# Designing a minibinder against lipoprotein LppI

The binder covers a surface made mostly of loops on LppI, a lipoprotein from Mycobacteriaceae. All structures here are models, and every effect on binding is a computed estimate that awaits experimental testing.

Target sequence: MKVPSTGAPISEAIAWIEAGQAADPARYHGVTREDVTTELGDDIAFSAQGGKVSCLTDTKHTGDAMACLVSLTNPSPPPPTAYGEWKGGWVDFDGTNLRVGASRGDPGPFTNGNGPELANGDSLSFGDYRCRADQAGVFCVNYAHQSAIGLSSAGVEPFGCLRSVPPPDGVGAAFSC

Starting binder, 66 residues: QPRYLRLPKDGYLMQAEILEAIREAYKELGTKPTKKQEKEVVSAYQSKSDPDYYYIEDNNFYFRLR

Predicted starting complex, target first:
């Protein structure tokens, strides 16, 4: 089974993600910074690719969305409408909207660190999402909306119903169903 | 009768979210914020350090409109 290529059908992306071995979700409810672990309750956090991708949920602040930080090789520069600290690898995905690149003055939900490694070949299910880690990247589906994203140092790729739309001020790129 | 935009201090708001809130607050007043007004609120929220533009109460920033 091949990693989904750009523009692959959502069914192909889902099949790829589901071929990952299910990891124990109980291991992904904490974040660690400088040897201090903070419990997240029902929220999840994981890292992949040696920390090049880090994802979490923060239900109190973002509801059903997930957020990721991705170490991009060639991040887009801040748009003219952005000011303050630019995070070109900031990713917000809620199943119907995908936003890449944000201006923010704080680390936000990553304030207390990052989650444990999700090994290549493993997948993790949480809420309406399933994410698979692989050497090629991290691929996440939202089942409720039949949308998916691919995250790697090469970039962020939409799948399914996500189509490019004009980004809001302060956002690098946006996709919507 | 001053009007205020309330933003949660610990809400982790990004620029896009702050702009949406500012624009909605001014829309309720029947007008639009200037680019200077937008930048001042975003910068004050992000830096958390310029008290000329807001006050803090009960873990919220309150920015005076107009």

The covered surface includes the target's aromatic Tyr83, a loop from Ser103 to Pro109, and acidic Asp169. Each variant is built from, and compared with, the best design so far, called the template. Edited residues always belong to the binder, and the partners they contact to the target.

## 1. Asparagine 59

Problem: Loop residue Asn59 has no lasting contact with the target. What does changing asparagine 59 to glycine do?

Solution: Predicted affinity rises, and this variant becomes the template. Gly59 makes no lasting contact either, so the interface offers no explanation. Glycine may suit the loop's backbone angles.

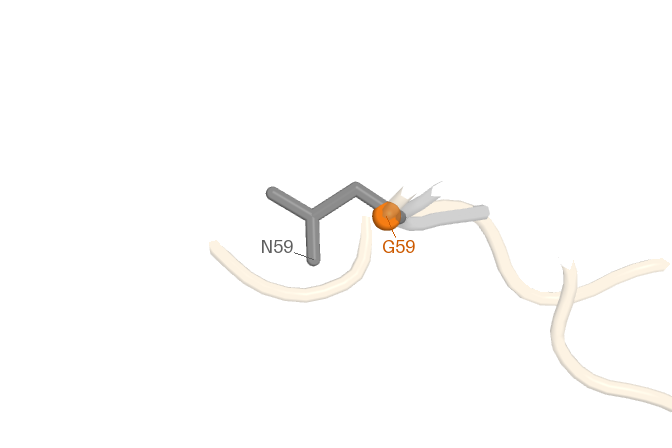
Asparagine 59 to glycine, with no target residue near enough to draw; close-ups show old side chains in gray, new ones in orange and target residues in blue. These views use one predicted model apiece and draw its polar contacts as dashes; a bond that most other predictions lack is treated as absent in the text.

## 2. Methionine 14, alanine 16, arginine 23

Problem: Loop residue Met14 rests against the target's Arg104. In the first helix, Ala16 grazes Arg99, Asp169 and Val171, while Arg23 forms a salt bridge with Asp169. What follows from methionine 14 to histidine, alanine 16 to asparagine and arginine 23 to asparagine?

Solution: Predicted affinity falls sharply, and the template stays. The binder cannot be placed reliably. Losing the charge opposite Asp169 may contribute, but the edits cannot be separated.

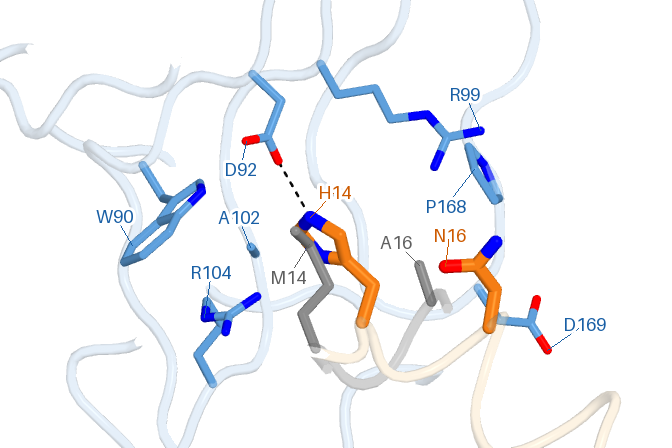
Methionine 14 to histidine and alanine 16 to asparagine, with target Arg99, Arg104 and Asp169.

## 3. Methionine 14, arginine 23, lysine 35

Problem: Met14 touches the target's Arg104, while Arg23 and second-helix Lys35 both pair with Asp169. How do methionine 14 to arginine, arginine 23 to glutamate and lysine 35 to glutamate fare?

Solution: There is a large fall in predicted affinity, with no dependable bound structure. Repulsion is plausible, since each edit brings a like charge toward its former partner.

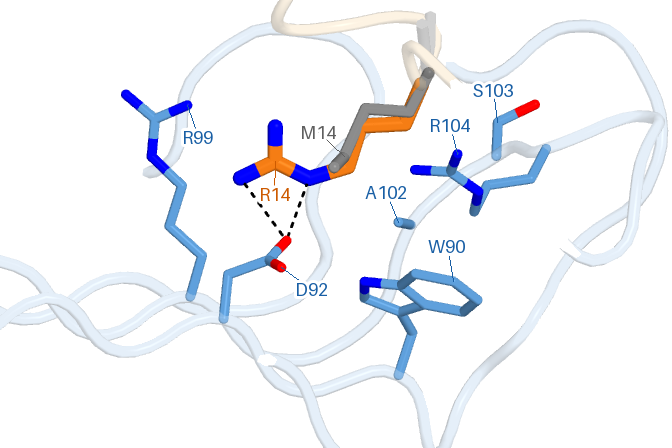
Methionine 14 to arginine, with target Trp90, Arg99 and Arg104.

## 4. Alanine 16, glutamate 24, lysine 36

Problem: Ala16 only brushes the target's Arg99, Asp169 and Val171, and helical Glu24 and Lys36 have no regular partners. What comes of alanine 16 to valine, glutamate 24 to lysine and lysine 36 to glutamate?

Solution: Predicted affinity rises, and all three edits enter the template. Val16 nestles against the target's Pro168 and Val171, while the other two still lack partners. Elsewhere, binder Met14 reaches Trp90, binder Gln46 hydrogen-bonds to the Glu85 backbone, and binder Glu38 lies near the like-charged Asp169. Added nonpolar packing may help, though valine is not tested alone.

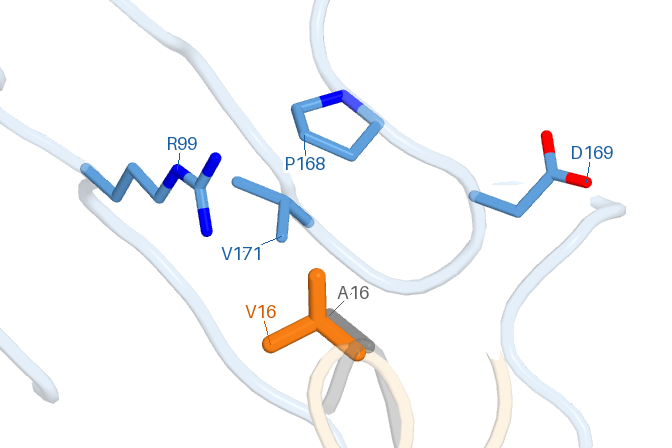
Alanine 16 to valine, with target Pro168 and Val171.

## 5. Methionine 14

Problem: Met14 now lies against the target's Trp90 and Arg104. What does methionine 14 to histidine do by itself?

Solution: Predicted affinity falls steeply, so methionine stays. His14 touches Arg104 but not Trp90, and binder Gln46 loses its hydrogen bond to the target's Ser103. A rigid, polar ring may fit poorly where a flexible chain can adapt.

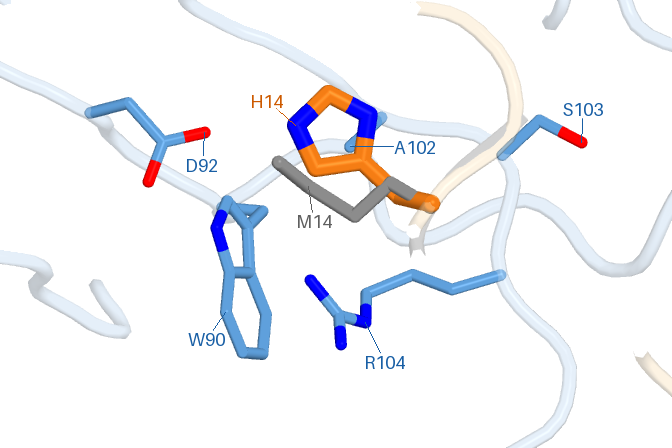
Methionine 14 to histidine, with target Trp90 and Arg104.

## 6. Tyrosine 12, arginine 23, glutamate 38

Problem: Loop residue Tyr12 makes a backbone hydrogen bond to the target's Arg104 and covers Asp106 and Gly108. Arg23 pairs with Asp169, which second-helix Glu38 also approaches. What happens with tyrosine 12 to tryptophan, arginine 23 to lysine and glutamate 38 to methionine?

Solution: The template holds, as predicted affinity falls a long way. Trp12 keeps the old contacts and adds His61 and Pro109, Lys23 keeps the salt bridge, and Met38 skims Tyr83. However, binder Lys35 parts from Asp169, and binder Gln46 from Ser103. Those losses may outweigh the extra packing.

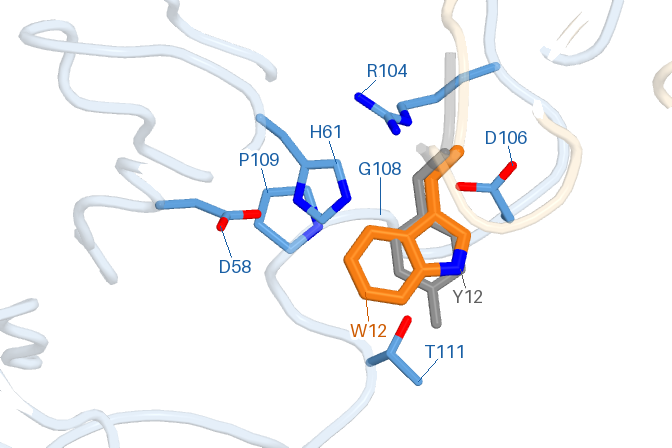
Tyrosine 12 to tryptophan, with target His61, Arg104, Gly108 and Pro109.

## 7. Glutamine 15, glutamate 38, glutamine 46

Problem: First-helix Gln15 hydrogen-bonds to the target's Ser103 and the backbones of Thr81 and Tyr83. Second-helix Gln46 bonds to Ser103 and the Glu85 backbone, and Glu38 sits near Asp169. What results from glutamine 15 to phenylalanine, glutamate 38 to aspartate and glutamine 46 to aspartate?

Solution: Predicted affinity falls heavily, and the binder's position becomes uncertain. Phenylalanine lacks glutamine's bonding groups, and aspartate is shorter and charged, so the polar network probably suffers.

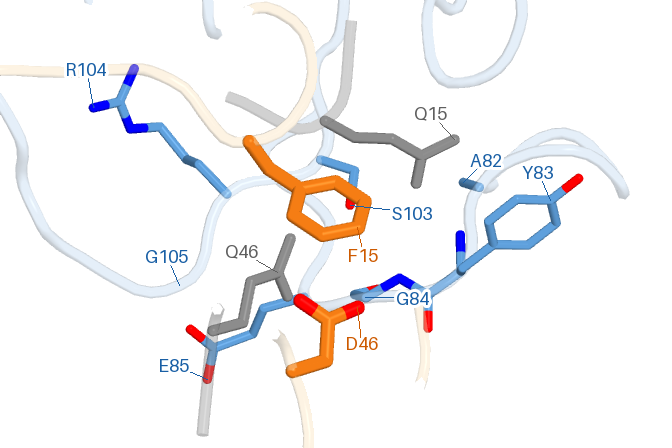
Glutamine 15 to phenylalanine and glutamine 46 to aspartate, overlaid on the template's pose, with target Tyr83, Glu85 and Ser103.

## 8. Glycine 11, lysine 39, glutamine 46

Problem: Loop residue Gly11 grazes the target's His61, second-helix Lys39 leans on Tyr83, and Gln46 bonds to Glu85 and Ser103. What about glycine 11 to leucine, lysine 39 to phenylalanine and glutamine 46 to serine?

Solution: A steep fall in predicted affinity follows, without a trustworthy placement. Leucine may strain the loop, or serine may be too short to reach glutamine's partners.

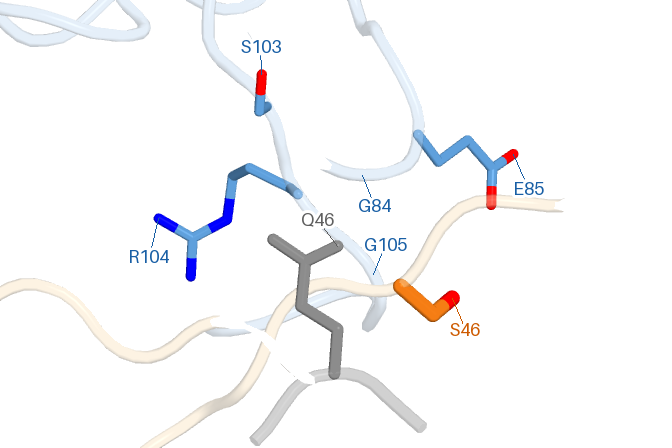
Glutamine 46 to serine, with target Glu85, Ser103 and Arg104.

## 9. Lysine 39

Problem: Lys39 lies along the target's Tyr83. How does lysine 39 to phenylalanine fare alone?

Solution: Predicted affinity falls, and lysine stays. Phe39 still meets Tyr83, and binder Glu20 gains a salt bridge with Arg99. But binder Gln15 and Gln46 each lose a hydrogen bond to Ser103, and Gln46 also lets go of Glu85. The ring may nudge the binder out of alignment.

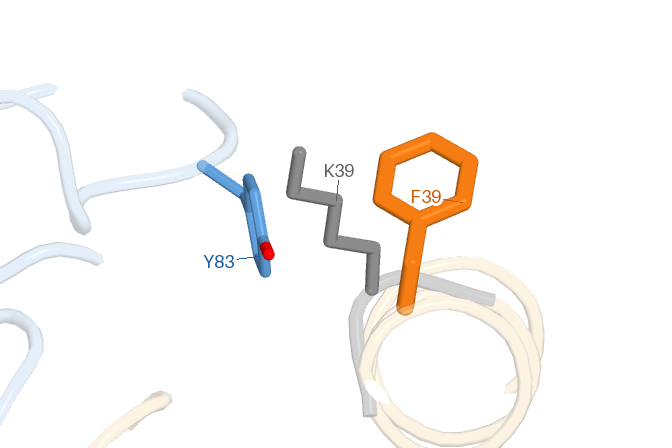
Lysine 39 to phenylalanine, with target Tyr83.

## 10. Tyrosine 12

Problem: Tyr12 covers the target's Asp106 and Gly108 and has a backbone bond to Arg104. What is the effect of tyrosine 12 to lysine?

Solution: Predicted affinity falls drastically, and no clear binding mode emerges. This stretch of target probably suits a flat ring better than a flexible, charged chain, although the tryptophan variant suggests that a ring alone is no guarantee.

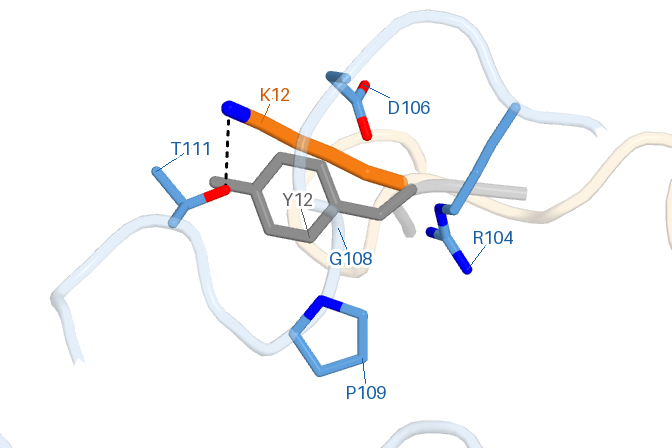
Tyrosine 12 to lysine, with target Arg104, Asp106 and Gly108.

## 11. Tyrosine 12, leucine 19, glutamine 46

Problem: Tyr12 and Gln46 both contact the target's loop around Arg104, while first-helix Leu19 brushes Tyr83 and Asp169. What do tyrosine 12 to glutamine, leucine 19 to isoleucine and glutamine 46 to leucine bring?

Solution: They bring a large fall in predicted affinity and an unreliable complex. The loss of the ring or of the Gln46 amide could be responsible.

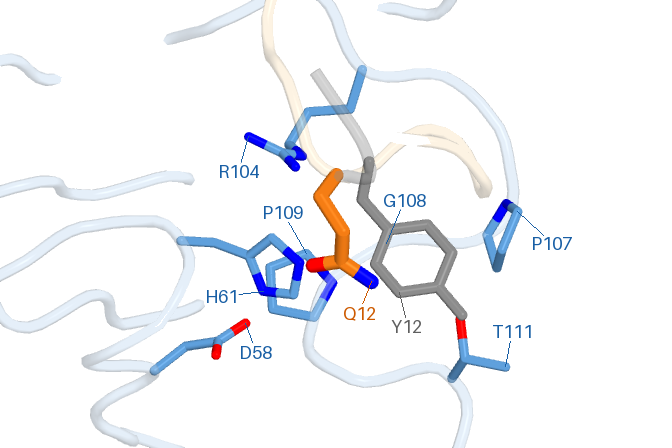
Tyrosine 12 to glutamine, with target Arg104, Gly108 and Pro109.

## 12. Arginine 23, lysine 39, valine 42

Problem: Arg23 pairs with the target's Asp169, while Lys39 and Val42 press on Tyr83 from the second helix. What follows from arginine 23 to isoleucine, lysine 39 to alanine and valine 42 to glycine?

Solution: Predicted affinity falls sharply, leaving the binder's placement in doubt. The edits remove a charge and shrink the side chains around Tyr83, and glycine may also loosen the helix.

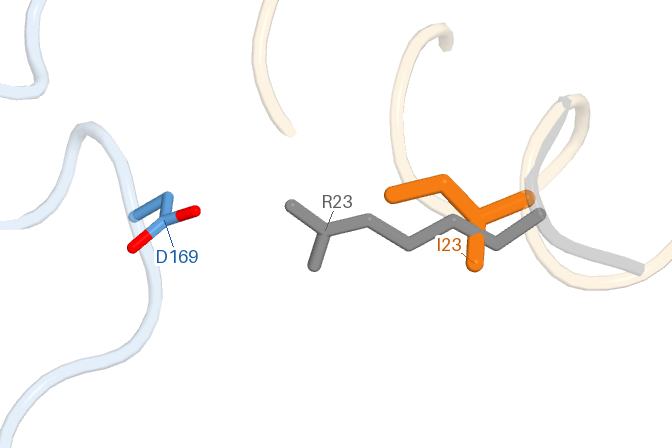
Arginine 23 to isoleucine, overlaid on the template's pose, with target Asp169.

## 13. Arginine 23, lysine 35, glutamate 38

Problem: Arg23 and Lys35 form salt bridges with the target's Asp169, with Glu38 nearby. How do arginine 23 to aspartate, lysine 35 to glutamine and glutamate 38 to aspartate fare?

Solution: Predicted affinity falls, and the template is unchanged. Asp23 finds no lasting partner, Gln35 packs against and hydrogen-bonds to the target's Tyr83, and Asp38 skims that same residue. These contacts apparently cannot replace the charge pairing with Asp169.

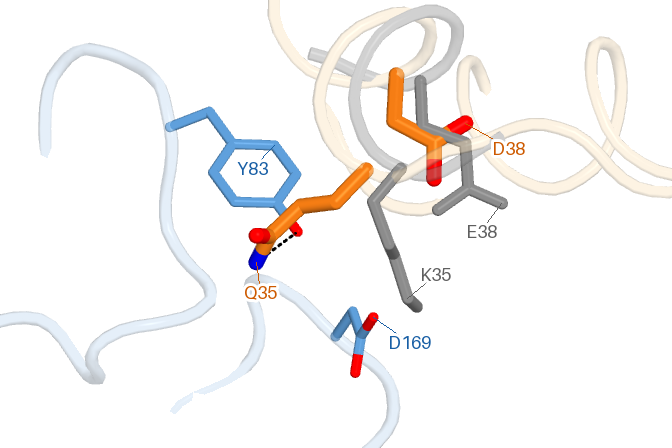
Lysine 35 to glutamine and glutamate 38 to aspartate, with target Tyr83 and Asp169.

## 14. Leucine 19, lysine 35, glutamine 46

Problem: Leu19 brushes the target's Tyr83 and Asp169, Lys35 pairs with Asp169, and Gln46 bonds to Glu85 and Ser103. What happens with leucine 19 to arginine, lysine 35 to tyrosine and glutamine 46 to tryptophan?

Solution: The fall in predicted affinity is large, and no convincing complex forms. The bulkier side chains may crowd the interface, and the Gln46 amide is gone.

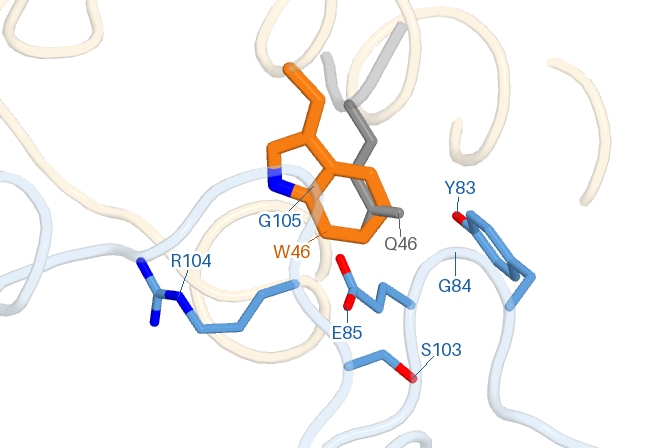
Glutamine 46 to tryptophan, with target Tyr83, Glu85 and Ser103.

## 15. Methionine 14, serine 43, glutamate 57

Problem: Met14 touches the target's Trp90 and Arg104. Ser43 in the second helix and Glu57 in the second strand lack regular partners. What comes of methionine 14 to serine, serine 43 to leucine and glutamate 57 to lysine?

Solution: Predicted affinity rises, and all three edits are kept. Leu43 packs against the target's Tyr83, Ser14 touches only Arg104, and Lys57 has no partner. Binder Val16 loses its packing and binder Lys35 its salt bridge, so these contacts, like the one with Trp90, seem dispensable. Enclosing Tyr83 more fully may explain the gain, though no edit is isolated.

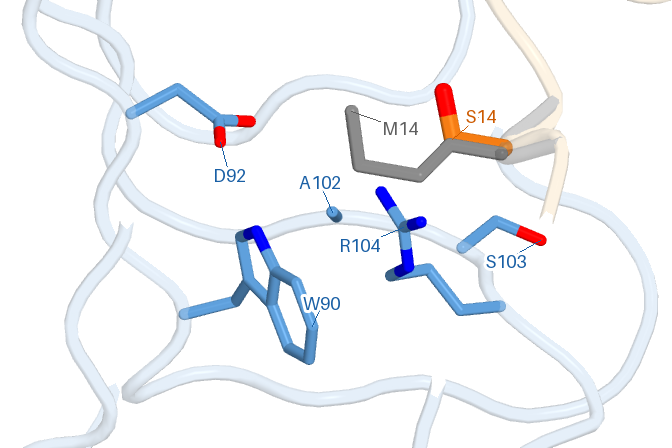
Methionine 14 to serine, with target Trp90 and Arg104.

## What LppI wants from a binder

Variant 15 is the best overall, with a confidently modeled interface and predicted affinity far above the start. It carries the edits of variants 1, 4 and 15.

Final binder: QPRYLRLPKDGYLSQVEILEAIRKAYKELGTKPTKEQEKEVVLAYQSKSDPDYYYIKDGNFYFRLR

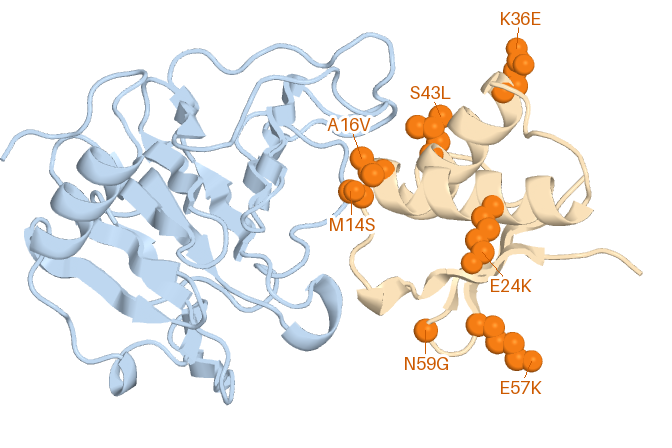
The final complex, with the target pale blue, the binder pale orange and side chains that differ from the start as orange spheres.

The predictions favor tyrosine at binder position 12, against the target's Gly108 and Pro109, and glutamines at 15 and 46, bonding to Ser103 and nearby backbone. They favor aliphatic packing on the target's Tyr83, supplied by Val42, Leu43 and the stem of Lys39, and a positive Arg23 opposite Asp169. Away from the interface, glycine is preferred at binder position 59, and position 14 accepts methionine or a small serine.

The clearest things to avoid in the binder, each modeled alone, are lysine at 12, histidine at 14 and phenylalanine at 39. Combined edits also argue against replacing Gln15 or Gln46, or removing the positive charges facing the target's Asp169. Extra packing is predicted to help only in variants that also keep the glutamines' hydrogen bonds.